A tryptophan on a loop between two strands is the most distinctive residue of this site, which also takes in an arginine-rich helix. The target is a winged helix-turn-helix domain-containing protein from Actinomycetota, possibly just one domain of it, and the binder is an antibody Fv. All structures and outcomes here come from computation, not from experiment.

Target: MFTSALTPTEYAICEYLARHPGQVMSRAQIREAVLGWESDADDAAISMQVSRARRKLSEAGADPIATVWGMGYKWQL

Starting binder: VH: DVQLQQSGAELVRPGASVKLSCKASGYTFTDHNMHWVKQTPVHGLEWIGAISPEYGSTAYSQKFKGKATKTADKSSSTAYMELRSLTSEDSAVYYCTIGGTIYDGFLYWGQGTLVTVSS VL: DIVMTQSPKSMSMSVGERVTLSCKASENVEDEFSWYQQKPEQSPKLLIYGASRRYTGVPDRFTGSGSATDFTLTLSSVQAEDLADYYCGQGLNDRVTFGAGTKLELK

A model of the two together, with the target as the first chain:
Amino acid sequence: MFTSALTPTEYAICEYLARHPGQVMSRAQIREAVLGWESDADDAAISMQVSRARRKLSEAGADPIATVWGMGYKWQL
Amino acid sequence: DVQLQQSGAELVRPGASVKLSCKASGYTFTDHNMHWVKQTPVHGLEWIGAISPEYGSTAYSQKFKGKATKTADKSSSTAYMELRSLTSEDSAVYYCTIGGTIYDGFLYWGQGTLVTVSS
Amino acid sequence: DIVMTQSPKSMSMSVGERVTLSCKASENVEDEFSWYQQKPEQSPKLLIYGASRRYTGVPDRFTGSGSATDFTLTLSSVQAEDLADYYCGQGLNDRVTFGAGTKLELK
Repeated sequence: MFTSALTPTEYAICEYLARHPGQVMSRAQIREAVLGWESDADDAAISMQVSRARRKLSEAGADPIATVWGMGYKWQL
Repeated sequence: DVQLQQSGAELVRPGASVKLSCKASGYTFTDHNMHWVKQTPVHGLEWIGAISPEYGSTAYSQKFKGKATKTADKSSSTAYMELRSLTSEDSAVYYCTIGGTIYDGFLYWGQGTLVTVSS
Repeated sequence: DIVMTQSPKSMSMSVGERVTLSCKASENVEDEFSWYQQKPEQSPKLLIYGASRRYTGVPDRFTGSGSATDFTLTLSSVQAEDLADYYCGQGLNDRVTFGAGTKLELK
């Protein structure tokens, strides 16, 4: 995994999901865990961060994050 | 080989309901979200919504909330979409399609089901 | 909803011409963006995903470019089999929207 290509936020999102493999985490859960409760980020902002992280991981040959439409994201085992 | 086999054409009266099916094969049904897309000459392709067969969660385009209901049956690897209170505006070809994780696009499409709503 | 605006609505061209299709998103969609080709009586086919990644088997004459809001599909030398409708689509944040399509016709 090429973690040096991820921004701090992208890395933190990946780390959070990877600590709960197979568990679906909502965009709100990701925001709170990674950016804190005082963050103004909305669901679209989280989706953009996840999209960037998934793109960078895909360029390195990995696809560990799955979207569960209507629910959130999970780290695939 | 991945295949999405859709149910046959429907000719229905205004006000009725129709339930369309999409049977999946060649992959693990619960590994991918199933999407539905409407096509008309006037509007082109319109996304209706998606369902996760594993979790039952759904997402809908705002336009189709209340019109369309999606379900999935894991035991038969079949996704369903019910359209209610049909009008002539619901006459269209309806596709089921799967994408991988969202950035792979819609890779596999069913053959489409023509729904014709006539008086 | 994010509006995808395609231009032109249609164009006529000769075999061998270079063709450029445009699709603009009303909001930043990153590169959660795809191009589709549809021939008469057929289902759509994926051409480009991730804004610029050519799907397996798609000829090299198809090039996708752009990011965020402005996207382009270029055909470097159009062939007769490329006559079709072309749609763009985005899928960010659990919502999908498509452009209205561009029809390519033989001159």

Numbering is sequential along each chain. Binder residues are marked VH or VL, and unmarked residues are the target's. Each design is built on and compared with the incumbent, the best so far.

At the start, VH Asn33, His35, Trp47 and Ala50 join VL Asp94 and Val96 around that tryptophan, Trp69. CDR-H2 meets the neighbouring strands, while CDR-L1, CDR-L3 and CDR-H3 reach the helix.

## Design 1

Problem: What does VH Ser57→Ala with VL Gly50→Ala/Gly91→Thr/Leu92→Phe do?

Solution: It comes out ahead in the prediction and becomes the incumbent. In CDR-L3, VL Thr91 rests against Trp69, which glycine only grazed, and VL Phe92 covers Ala44 as well as Ser47 and Met48. VH Ala57 trades a hydrogen bond to the Trp69 backbone for contact with Met71, VL position 50 still makes no lasting contact, and VL Asn28 leaves Met48. Fuller packing may explain the gain, though no mutation is tested alone.

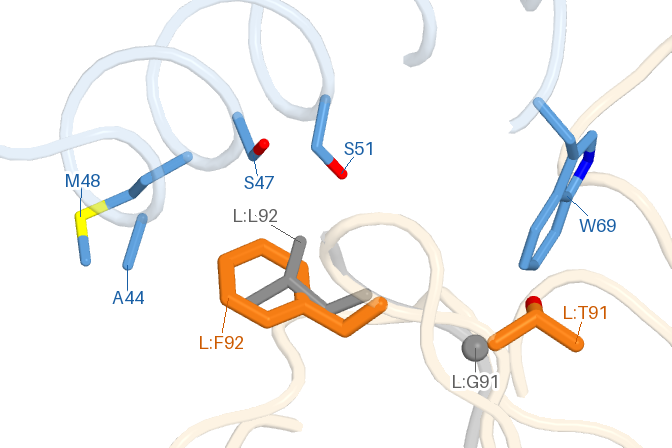
VL Leu92→Phe/Gly91→Thr near Ala44, Ser47, Met48 and Trp69, with old side chains gray, new ones orange and target residues blue. Each close-up shows one of several predicted models, with close polar atoms joined by dashes; the description keeps to bonds found in a majority of the models.

## Design 2

Problem: How does VH Ile102→Pro with VL Asp94→Asn fare?

Solution: It is far less likely to bind, by the model, which cannot place it reliably. In the incumbent, VH Ile102 touches Asp63, while VL Asp94 forms a salt bridge with Arg27, contacts Trp69 and hydrogen-bonds to the Gly70 backbone. Losing that charge or stiffening CDR-H3 with proline could be responsible.

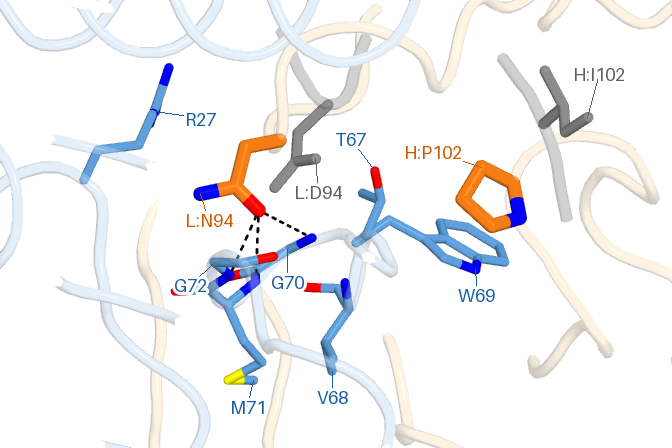
VL Asp94→Asn and VH Ile102→Pro, with Arg27, Trp69 and Gly70.

## Design 3

Problem: What follows from VH Ala50→Leu with VL Asp31→Glu?

Solution: Predicted affinity is much lower. The longer VL Glu31 gains a salt bridge with Arg55, and VH Leu50 still touches Trp69, but VH Asn33 loses its hydrogen bond to the Trp69 backbone. Leucine may crowd the tryptophan's pocket.

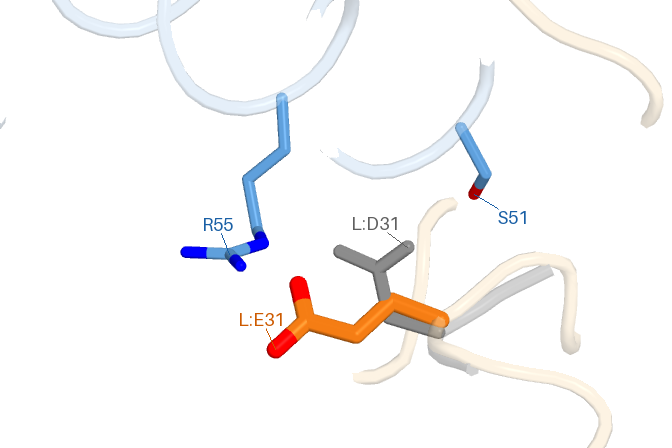
VL Asp31→Glu beside Ser51 and Arg55.

## Design 4

Problem: What is the effect of VH His35→Trp with VL Arg53→Asn?

Solution: The pair is predicted to bind worse. VH Trp35 keeps contact with Trp69 but brings more bulk to the pocket, and the shorter VL Asn53 in CDR-L2 gives up the hydrogen bond to Ser58. Either could contribute.

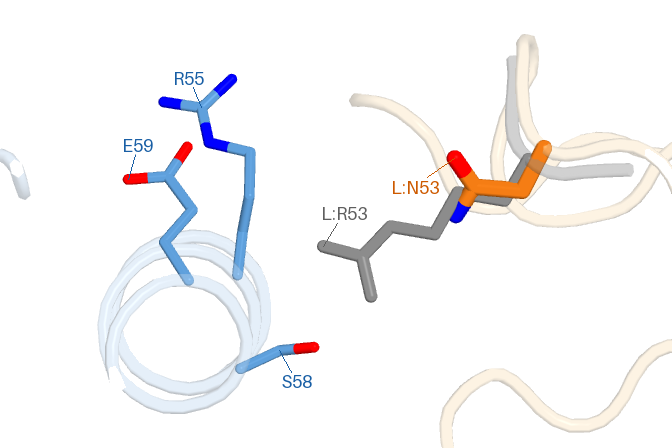
VL Arg53→Asn near Arg55, Ser58 and Glu59.

## Design 5

Problem: Where does VH Glu54→Asp with VL Thr91→Met leave the binder?

Solution: The mutations are predicted to be tolerated, with about the same result, so the incumbent stays. The shorter VH Asp54 loses the salt bridge with Lys74, and VL Met91 maintains contact with Trp69. That bridge seems dispensable, unless methionine compensates.

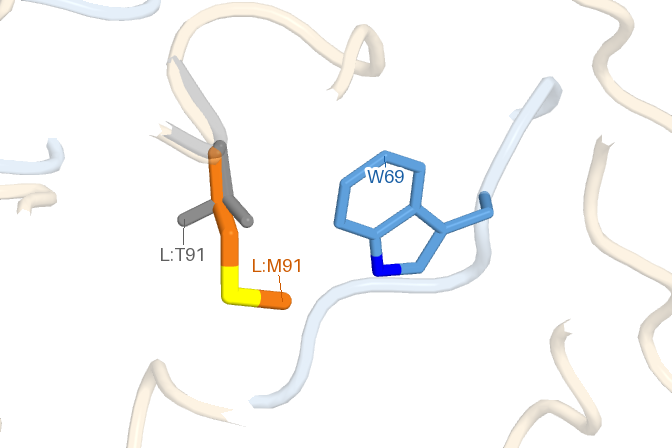
VL Thr91→Met beside Trp69.

## Design 6

Problem: How does VH Tyr103→His with VL Thr91→Lys compare?

Solution: It comes out level in the prediction and is not kept. VH His103 retains contact with Arg55 but loses Arg54 and the hydrogen bond to the Arg55 backbone. VL Lys91 lies against Trp69, plausibly through its hydrocarbon stem, and VH Ala59 now touches that residue too.

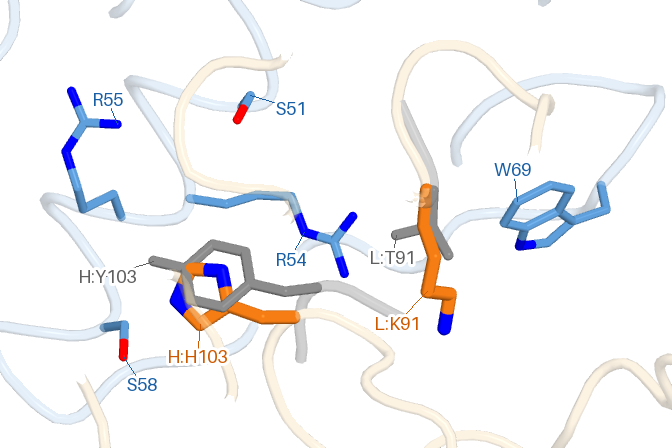
VH Tyr103→His and VL Thr91→Lys, with Arg54, Arg55 and Trp69.

## Design 7

Problem: What happens with VH Tyr55→Phe and VL Glu32→Arg?

Solution: The combination is predicted to be severely damaging, and no dependable complex emerges. Phenylalanine lacks the hydroxyl that VH Tyr55 offers Lys74. VL Glu32 hydrogen-bonds to Ser51 in the incumbent, and an arginine there may be repelled by the helix's own arginines.

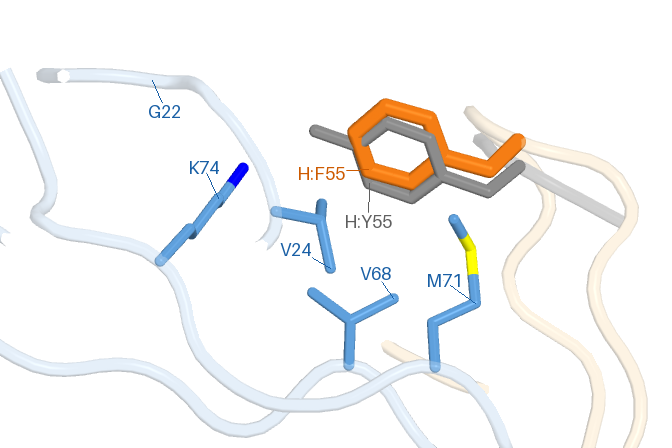
VH Tyr55→Phe near Val24, Val68, Met71 and Lys74.

## Design 8

Problem: What does the model make of VH His35→Trp/Ala57→Met?

Solution: This design falls behind in the prediction. The new residues keep their respective partners, Trp69 and Met71, but VH Ala50 loses contact with Trp69 and VH Asn33 loses its bond to that residue's backbone. Both designs carrying VH Trp35 trail, suggesting that it is too large.

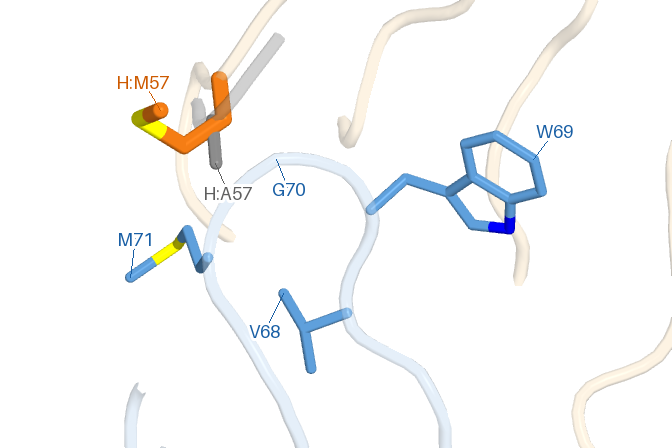
VH Ala57→Met beside Val68, Trp69, Gly70 and Met71.

## Design 9

Problem: How does VH Tyr55→Phe/Thr101→Val/Ile102→His with VL Phe92→Thr perform?

Solution: It is predicted to bind far worse. VH Phe55 still covers Val24, Val68 and Met71 but cannot hydrogen-bond to Lys74, and the small VL Thr92 lets go of Ala44, Ser47 and Met48. In CDR-H3, VH Val101 remains marginal and VH His102 keeps Asp63, so the two losses are the likelier causes.

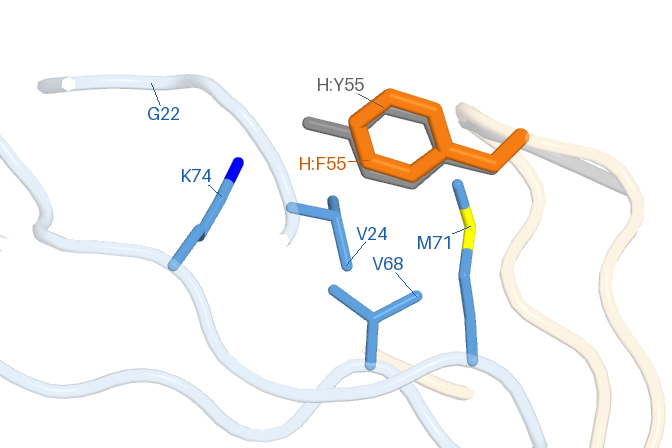
VH Tyr55→Phe with Val24, Val68, Met71 and Lys74.

## Design 10

Problem: What comes of VL Thr91→Lys/Asn93→Pro?

Solution: Predicted affinity is sharply lower. VL Asn93 hydrogen-bonds to Arg27 and Ser47 and touches Ala44, whereas proline meets only Tyr73. VL Asp94 also loses its bond to Gly70, and VL Glu30 its contact with Ser51. VL Lys91 still touches Trp69 and was tolerated in design 6, so suspicion falls on proline.

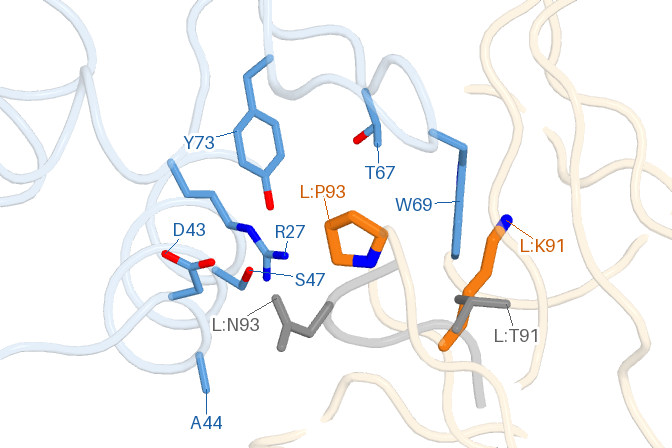
VL Asn93→Pro/Thr91→Lys near Arg27, Ser47, Trp69 and Tyr73.

## Design 11

Problem: What does VL Glu30→His/Asp31→Phe do in CDR-L1?

Solution: The model finds binding much less likely. VL His30 keeps Met48 but loses Ser51 and the salt bridge with Arg52, while VL Phe31 leans on Arg55. Removing both acids probably spoils the charge match with this basic helix.

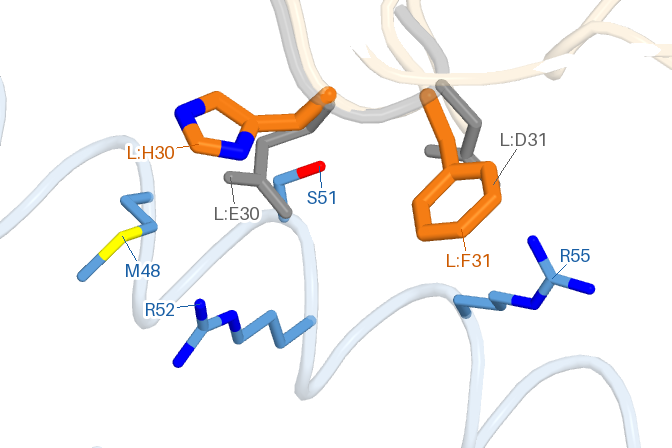
VL Glu30→His/Asp31→Phe with Met48, Ser51, Arg52 and Arg55.

## Design 12

Problem: What is the result of VH Ala57→Ser/Leu107→Gly?

Solution: The pair is predicted to be advantageous and gives the new incumbent. Returning to VH Ser57 restores the hydrogen bond to the Trp69 backbone, with contacts to Gly70 and Met71. VH position 107 has no stable target contact either way, so any effect there is presumably indirect, through the shape of CDR-H3.

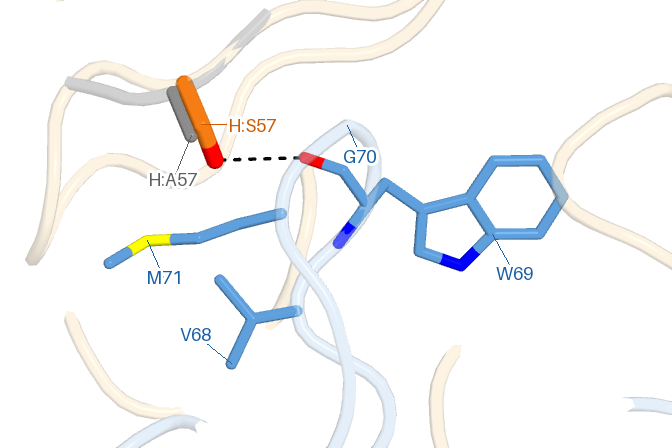
VH Ala57→Ser near Trp69, Gly70 and Met71.

## Design 13

Problem: How does VH Tyr103→Asp with VL Asp94→His turn out?

Solution: It comes out far behind in the prediction. VH Asp103 hydrogen-bonds to Trp69, whereas the tyrosine only brushes Ser58 in this incumbent. VL His94 spreads over Arg27, Thr67, Trp69, Gly72 and Tyr73, bonding to the last, but the salt bridge and Gly70 bond disappear, and VL Phe92 leaves Ala44. The added contacts apparently cannot replace those lost.

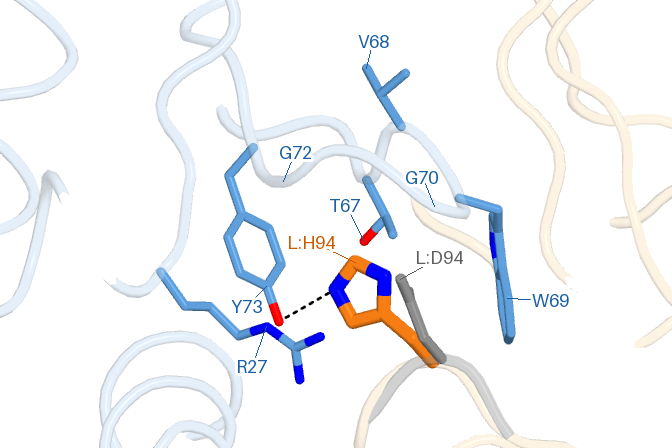
VL Asp94→His among Arg27, Trp69, Gly70 and Tyr73.

## Design 14

Problem: What changes with VH Tyr55→Leu and VL Thr91→Ile?

Solution: Predicted affinity is far lower. VH Leu55 holds only Val68, giving up Val24, Met71 and Lys74. VL Ile91 stays against Trp69 and VH Ala59 joins it, but VH Asn33 and VH Ser57 lose their bonds to the Trp69 backbone. Leucine seems a poor substitute for the broad ring.

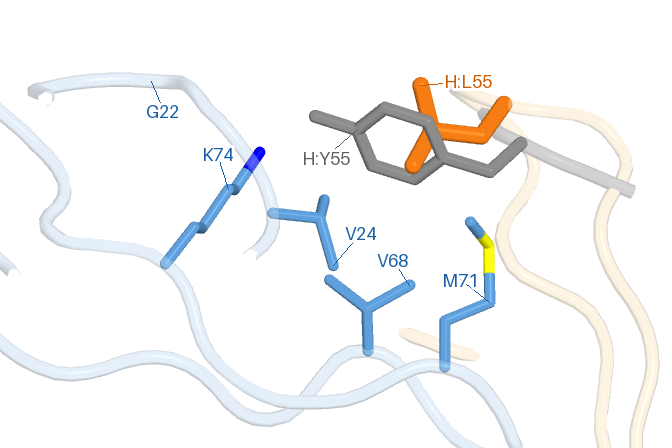
VH Tyr55→Leu near Val24, Val68, Met71 and Lys74.

## Design 15

Problem: Where does VH Glu54→Ser with VL Glu30→Pro/Thr91→Ile/Asp94→Thr stand?

Solution: The set is predicted to be highly damaging. Replacing the acids removes their salt bridges with Lys74, Arg52 and Arg27, respectively, along with the Gly70 bond. VL Pro30 retains Met48 and Ser51, and VL Ile91 and VL Thr94 touch Trp69. Given design 5, the arginine bridges probably matter more than the lysine one.

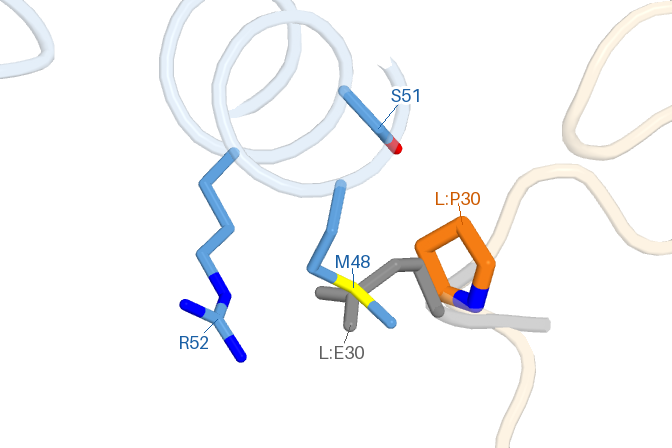
VL Glu30→Pro beside Met48, Ser51 and Arg52.

## Design 16

Problem: What does VH Tyr55→Glu with VL Asp94→Asn produce?

Solution: This design is predicted to bind much worse. VH Glu55 keeps tyrosine's nonpolar neighbours and forms a salt bridge with Lys74, but VL Asn94 loses Arg27 and Gly70, retaining only Trp69. VH Ala59 gains Trp69 as VL Thr91 loses it, and VL Glu30 leaves Ser51. The new bridge may not repay the lost one, or the cost of a charge against a greasy patch.

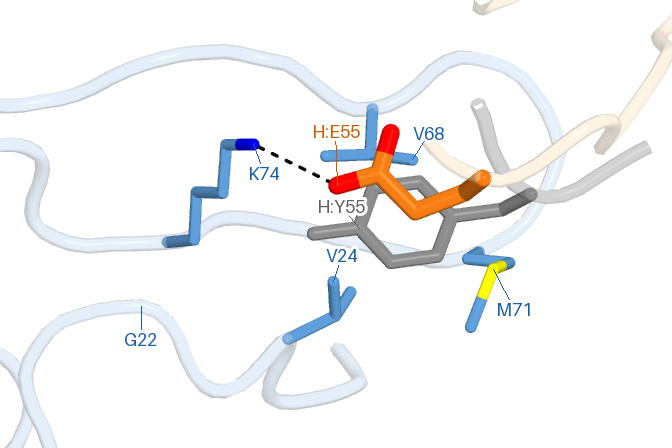
VH Tyr55→Glu with Val24, Val68, Met71 and Lys74.

## Design 17

Problem: How does VH Ser52→Tyr/Tyr103→Arg fare?

Solution: Predicted affinity is higher, and it replaces the incumbent. VH Tyr52 rests on Val68, which serine hardly reached, and takes over the Lys74 hydrogen bond from VH Tyr55. VH Arg103 lies along Arg54, Arg55 and Ser58, and its backbone bonds to Asp63. New backbone hydrogen bonds also link VH Gly100 to Trp69, and VH Thr101 to Arg54 and Thr67. A better-seated CDR-H3 may outweigh the loss of the bonds from VH Ser57 to Trp69 and VL Arg53 to Ser58, though the mutations' shares cannot be separated.

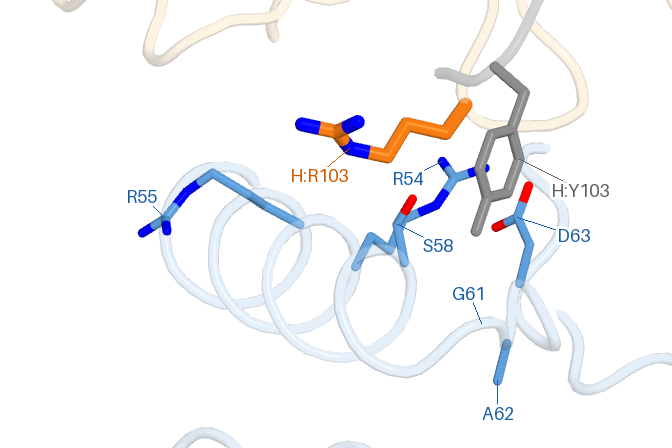
VH Tyr103→Arg near Arg54, Arg55, Ser58 and Asp63.

## The resulting binder

Design 17 is the overall best, far ahead of the start in the prediction and with a confidently modelled interface. It carries VH Ser52→Tyr/Tyr103→Arg/Leu107→Gly and VL Gly50→Ala/Gly91→Thr/Leu92→Phe.

Final binder: VH: DVQLQQSGAELVRPGASVKLSCKASGYTFTDHNMHWVKQTPVHGLEWIGAIYPEYGSTAYSQKFKGKATKTADKSSSTAYMELRSLTSEDSAVYYCTIGGTIRDGFGYWGQGTLVTVSS VL: DIVMTQSPKSMSMSVGERVTLSCKASENVEDEFSWYQQKPEQSPKLLIYAASRRYTGVPDRFTGSGSATDFTLTLSSVQAEDLADYYCGQTFNDRVTFGAGTKLELK

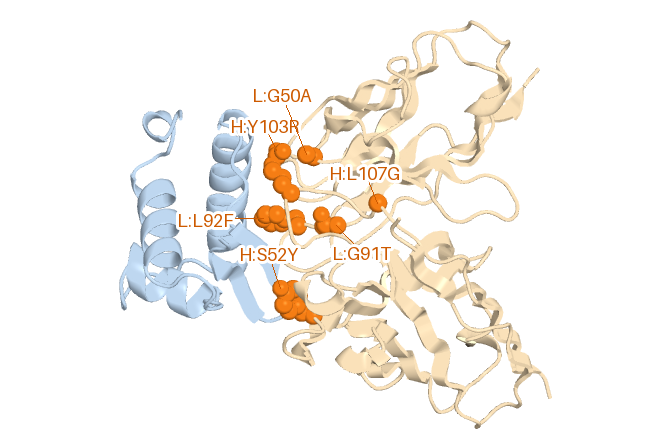
The whole final complex, with the target pale blue, the binder pale orange and side chains that differ from the start as orange spheres.

## What the target wants

Every design combines mutations, so preferences at single positions are inferences. The predictions favor a snug pocket for Trp69, lined by VH Asn33, His35, Trp47 and Ala50 and by VL Thr91 and Val96. VL position 91 can accommodate longer side chains, but extra bulk at VH positions 35 and 50 is best avoided.

On the strands, they favor tyrosine at VH position 55 over Val24, Val68 and Met71, with another at VH position 52 bonding to Lys74. On the helix, they favor an aromatic ring at VL position 92 and a long residue such as arginine at VH position 103, with the CDR-H3 backbone close enough to hydrogen-bond.

They also favor acids at VL positions 94 and 30, facing Arg27 and Arg52, and the hydrogen bonds of VL Asn93 and VL Glu32. Designs that remove these acids, put proline in CDR-L3 or CDR-H3, or replace VH Tyr55 all come out far behind in the prediction, even when new contacts appear.